Researcher: The target is the CRISPR-associated endonuclease Cas2 from Frankiaceae, at a site spanning a helix, a loop and a strand. The binder is an antibody Fv, numbered sequentially along each chain.

Target: MTEPDGRFLVSFDVSSDRRRRKVATALERHGPKVLRSVYDLDLSVGRLDRLAARLTGLVEPDDHIVIVPYCPRCRQ

Starting design: VH: QVQLKQSDAELVKPGASVKISCKASGYDSDYHYTHWVKQKPEQGLDWIGYIRPLDDNIKYNEKFKDKVTLTADKSSSTASMHLNSLTSEDSAVYFCKRDAVIFTYWGQGTTLTVSS VL: DILMTQSHKFMSTSVGDRVSITCKASQDVSYQLAWYQQKPGRSPKVLIYSASTRHTGVPDRFTGSGSGTDFTLTISNVQSEDLTDYFCQQSYKSNQTFGVGTKLELK

Modeller: The target's helix offers Asp49, Ala52, Ala53 and Thr56, its loop Glu60, Pro61 and Asp62, and its largely hydrophobic strand His64 through Pro69. All structures and effects of edits here come from computational predictions, not measurements.

Researcher: What do heavy-chain H32Y and A100D do?

Modeller: They give a better predicted binder, which becomes the baseline for further edits. Heavy-chain His32 rested against target Ala53; the longer tyrosine hydrogen-bonds to that residue's backbone and reaches Thr56 and Gly57. Heavy-chain position 100 trades target Ala52 and Ala53 for Thr56, while heavy-chain Arg52 gains a salt bridge to target Glu60. Either edit could be responsible.

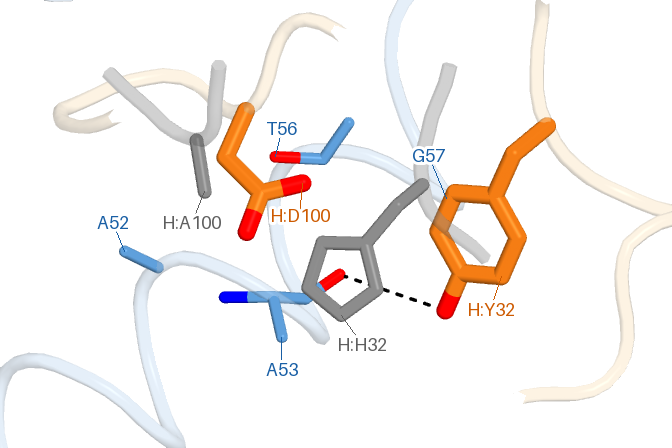
Heavy-chain H32Y and A100D, old side chains gray and new orange, with target Ala52, Ala53, Thr56 and Gly57 in blue. Dashes in these pictures mark polar contacts in a single prediction; some don't hold up in repeat predictions, and the text doesn't count them.

Researcher: And heavy-chain D100R with light-chain Y92M?

Modeller: That variant is a far poorer predicted binder, with no reliable placement. Arginine may crowd the helix near target Thr56, and methionine removes an aromatic ring beside target His64.

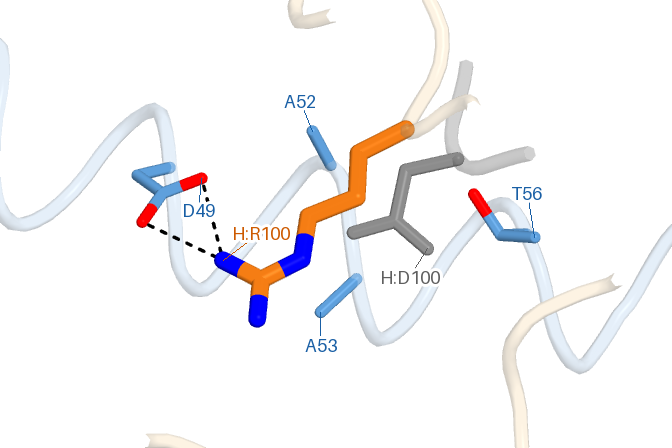
Heavy-chain D100R near target Asp49 and Thr56.

Researcher: How about heavy-chain Y33F and I102L with light-chain V29I and S94A?

Modeller: Predicted binding is much poorer, and the docking uncertain. Phenylalanine lacks the hydroxyl of heavy-chain Tyr33, a hydrogen-bond partner of target Glu60. Yet even light-chain Val29, without steady target contact, could matter by supporting its loop.

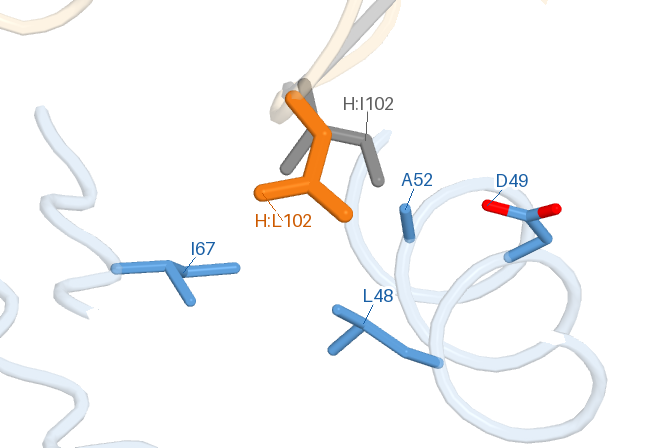
Heavy-chain I102L near target Asp49, Ala52 and Ile67.

Researcher: Heavy-chain V101M with light-chain Y31L, T53F and S94Y?

Modeller: This is a poorer predicted binder. Heavy-chain Met101 keeps most of valine's packing, and light-chain Leu31 still meets target Val66. However, hydrogen bonds disappear from heavy-chain 101 to target Thr56, light-chain 53 to target Ile67, and light-chain 94 to target Asp62. The added bulk apparently doesn't compensate.

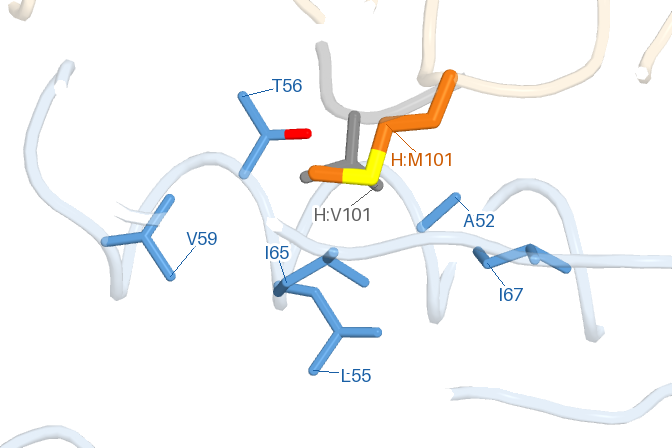
Heavy-chain V101M among target Leu55, Thr56 and Ile65.

Researcher: What about heavy-chain D100W and light-chain Q32L?

Modeller: They make a far poorer predicted binder that finds no convincing position. Tryptophan may be too large beside target Thr56, as suspected for arginine. Leucine also cannot reproduce glutamine's hydrogen bond to the target's Ile65 backbone.

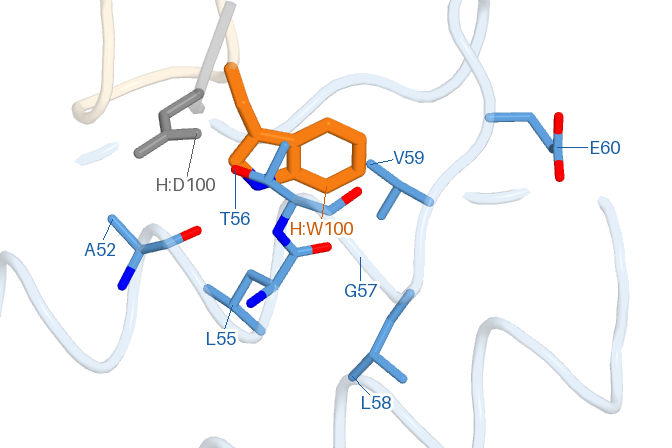
Heavy-chain D100W overlaid on the baseline pose, near target Ala52, Thr56 and Glu60.

Researcher: Heavy-chain Y32F with light-chain S91T, K93R and S94P?

Modeller: Expected binding is much poorer, with no dependable pose. Phenylalanine has no hydroxyl to offer target Ala53, and proline constrains the binder's backbone where it hydrogen-bonded to target Asp62. Light-chain Ser91 and Lys93 only grazed the target.

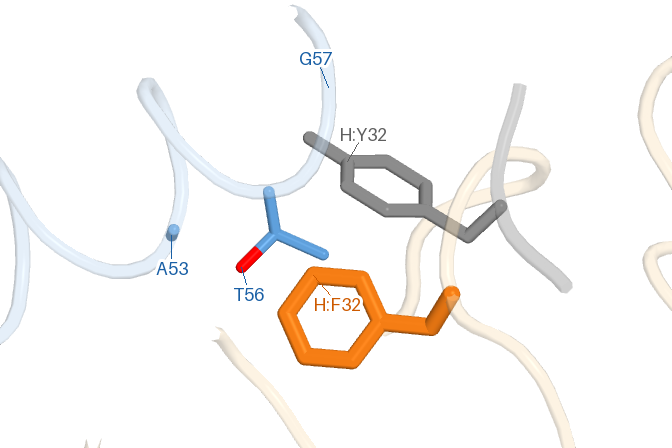
Heavy-chain Y32F beside target Ala53, Thr56 and Gly57.

Researcher: And light-chain Y49L alone?

Modeller: It yields a far poorer predicted binder whose placement is unresolved. This framework tyrosine only brushes target Leu48 and Ile67, so direct contacts don't explain the drop. Its ring may support neighbouring binding loops.

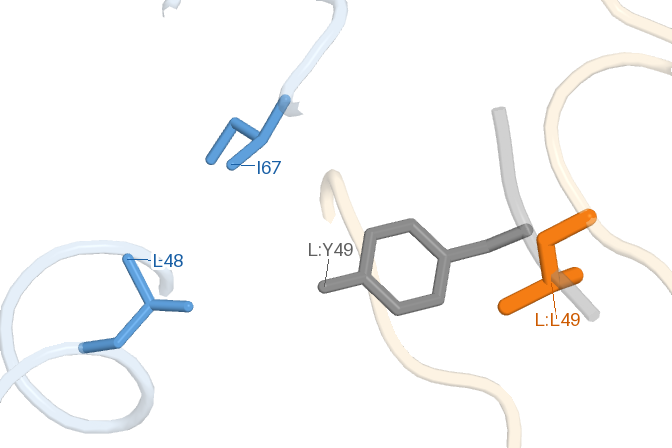
Light-chain Y49L beside target Leu48 and Ile67.

Researcher: What happens with light-chain Q32Y and T53V?

Modeller: The variant is a poorer predicted binder. Tyrosine stays against target His64 but loses the hydrogen bond to Ile65. Valine, shaped like threonine without the hydroxyl, moves from target Pro69 to Val68. Both it and light-chain Ser50 lose hydrogen bonds to the target's Ile67 backbone, plausibly loosening the hold on the strand.

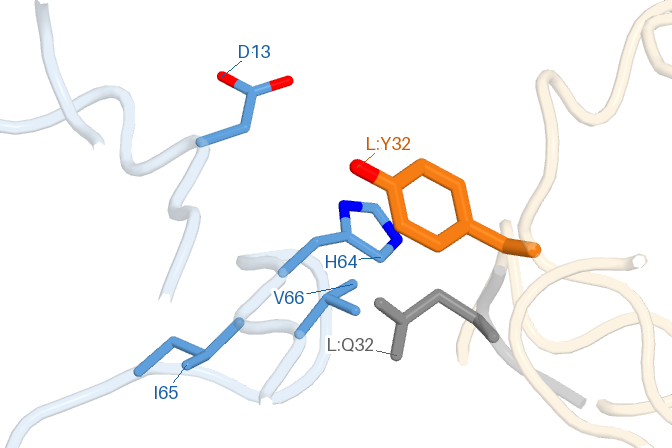
Light-chain Q32Y near target His64, Ile65 and Val66.

Researcher: Heavy-chain Y32L and Y33V?

Modeller: Modelled binding is far poorer, and no clear pose emerges. These aliphatic side chains cannot replace the tyrosines' hydrogen bonds to target Ala53 and Glu60, and may cover Gly57 and Pro61 less well than rings.

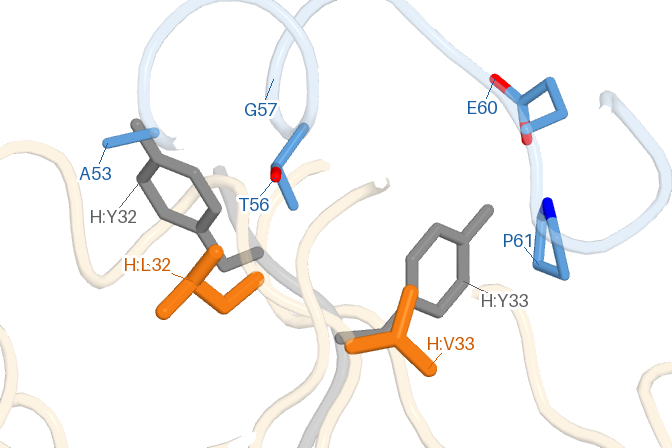
Heavy-chain Y32L and Y33V overlaid on the baseline pose, near target Ala53, Glu60 and Pro61.

Researcher: How about heavy-chain Y33H and I102L with light-chain S94A and Q96R?

Modeller: Together they make a far better predicted binder and the new baseline. Light-chain Gln96 had no steady contact, whereas the longer arginine lies against target Pro61 and hydrogen-bonds to its backbone. Heavy-chain His33 keeps target Pro61 but gives up Glu60, so that hydrogen bond seems dispensable. Heavy-chain Leu102 exchanges target Asp49 for Ile65, a better hydrophobic match. Light-chain Ala94 retains the hydrogen bond to target Asp62, which uses the binder's backbone. Elsewhere, light-chain Thr56 gains one to target Asp49.

I102L and S94A also appeared in a much poorer variant, which points toward Q96R or Y33H without isolating either.

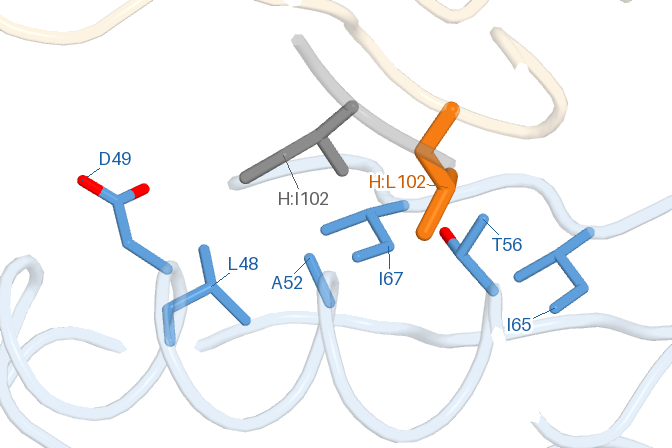
Heavy-chain I102L among target Ala52, Ile65 and Ile67.

Researcher: And heavy-chain V101I alone?

Modeller: It is a better predicted binder, and the edit is kept. Valine touched target Thr56, Val59 and Ile65, while isoleucine steadily touches only Thr56, so the contacts don't explain the gain. The extra carbon may fill space better.

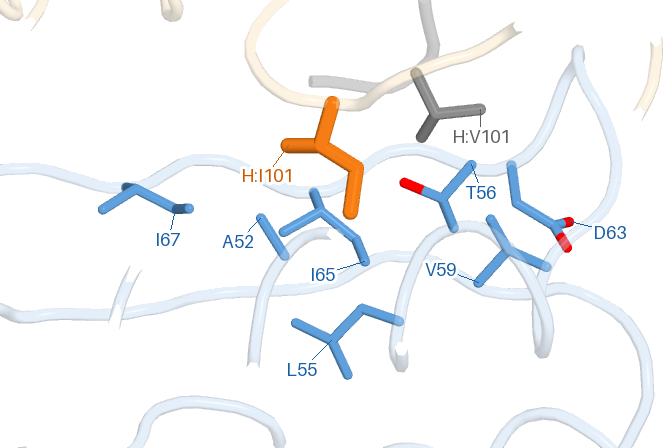
Heavy-chain V101I among target Thr56, Val59 and Ile65.

Researcher: Heavy-chain Y32E with light-chain Y31M?

Modeller: A much poorer predicted binder results, with uncertain docking. Glutamate puts a charge where tyrosine covered the target helix, and cannot donate a hydrogen bond to Ala53. Methionine removes the ring beside target Val66.

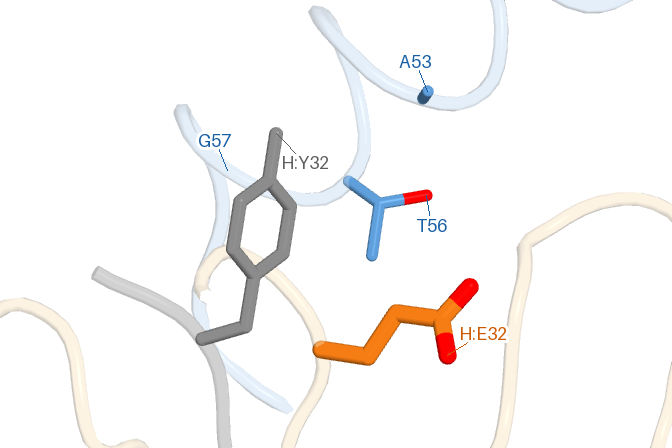
Heavy-chain Y32E beside target Ala53, Thr56 and Gly57.

Researcher: What about heavy-chain Y32H, H33Y and D100N with light-chain R96Q?

Modeller: Predicted binding is far poorer, and the pose shifts. Heavy-chain Asn100 gains hydrogen bonds to target Asp49, and heavy-chain Tyr33 reaches target Thr56. But heavy-chain His32 loses the bond to target Ala53, light-chain Gln96 leaves target Pro61, and light-chain Ser50 and Thr53 lose their bonds to target Ile67. Those backbone anchors seem to outweigh the gains.

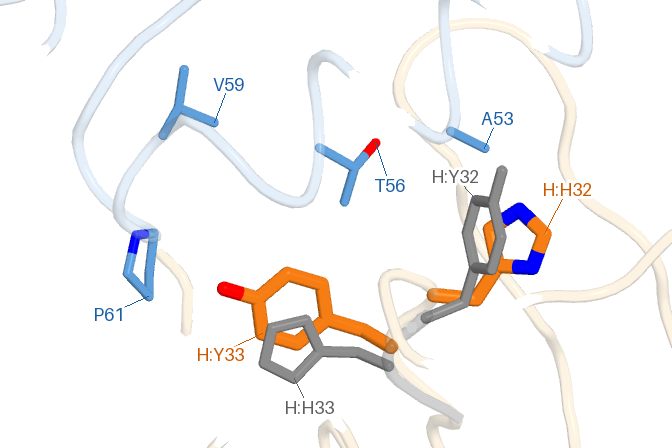
Heavy-chain Y32H and H33Y near target Ala53, Thr56 and Pro61, with the baseline overlaid on the variant's pose.

Researcher: Light-chain T53S and Y92P?

Modeller: The pair gives a far poorer predicted binder, without a trustworthy pose. Serine keeps a hydroxyl for target Ile67, so proline is the likelier cause: it removes an aromatic ring and may distort the backbone that hydrogen-bonds to target His64.

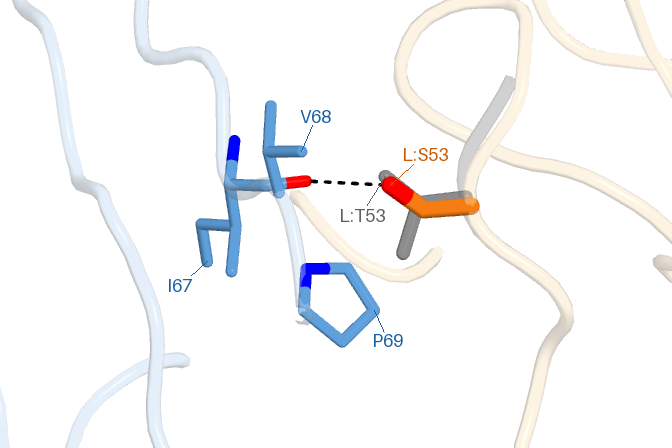
Light-chain T53S beside target Ile67, Val68 and Pro69.

Researcher: And light-chain Q32M with N95S?

Modeller: This better predicted binder becomes the baseline. Methionine stays against target His64 without glutamine's hydrogen bond to Ile65, so losing that bond probably doesn't explain the earlier Q32L and Q32Y variants. Light-chain 95 has no steady contact before or after. Heavy-chain Leu102 gains target Val66 and light-chain Ala94 settles against target Asp62, suggesting closer packing, though neither edit is isolated.

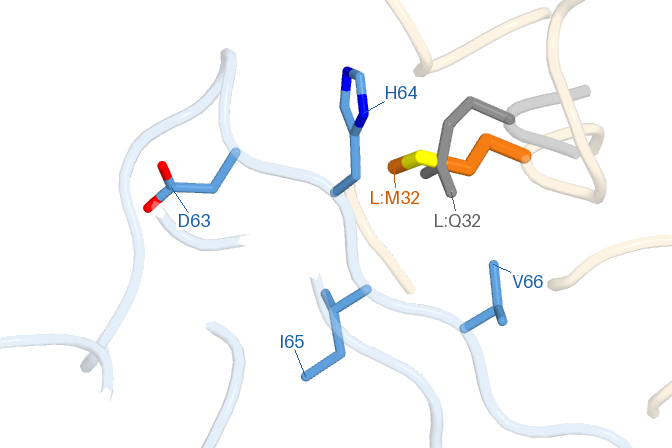
Light-chain Q32M near target His64 and Ile65.

Researcher: Which design is best overall?

Modeller: This baseline, a far better predicted binder than the start, with a confidently modelled interface. It carries heavy-chain H32Y, Y33H, A100D, V101I and I102L, and light-chain Q32M, S94A, N95S and Q96R.

Final design: VH: QVQLKQSDAELVKPGASVKISCKASGYDSDYYHTHWVKQKPEQGLDWIGYIRPLDDNIKYNEKFKDKVTLTADKSSSTASMHLNSLTSEDSAVYFCKRDDILFTYWGQGTTLTVSS VL: DILMTQSHKFMSTSVGDRVSITCKASQDVSYMLAWYQQKPGRSPKVLIYSASTRHTGVPDRFTGSGSGTDFTLTISNVQSEDLTDYFCQQSYKASRTFGVGTKLELK

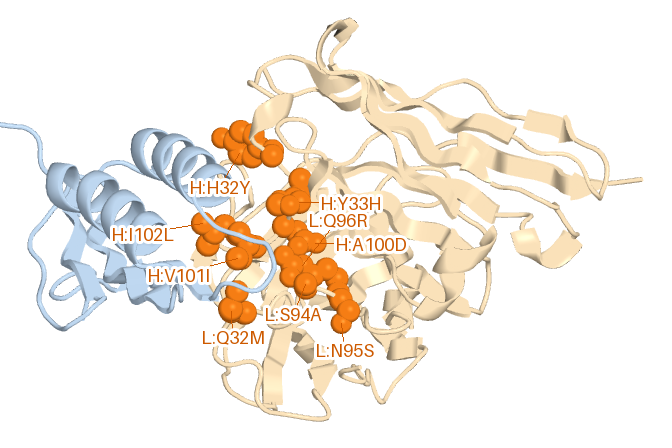
The final complex, target pale blue and binder pale orange, with changed side chains as orange spheres.

Researcher: What does this target want from a binder?

Modeller: The predictions favor hydrophobic packing flanked by hydrogen bonds to the target's backbone. On the helix, that means tyrosine at heavy-chain 32, with aliphatic heavy-chain Ile101 and Leu102 bridging to the strand. At the loop, they favor heavy-chain His33 and light-chain Arg96 around target Pro61, and heavy-chain Arg52 opposite target Glu60. Along the strand, they favor light-chain hydroxyls at 50 and 53, flexible methionine at 32, and tyrosines at 31, 49 and 92.

They disfavor leucine at light-chain 49 and, less certainly because those edits came in groups, bulky residues at heavy-chain 100, prolines at light-chain 92 or 94, and replacing heavy-chain Tyr32 or light-chain Thr53.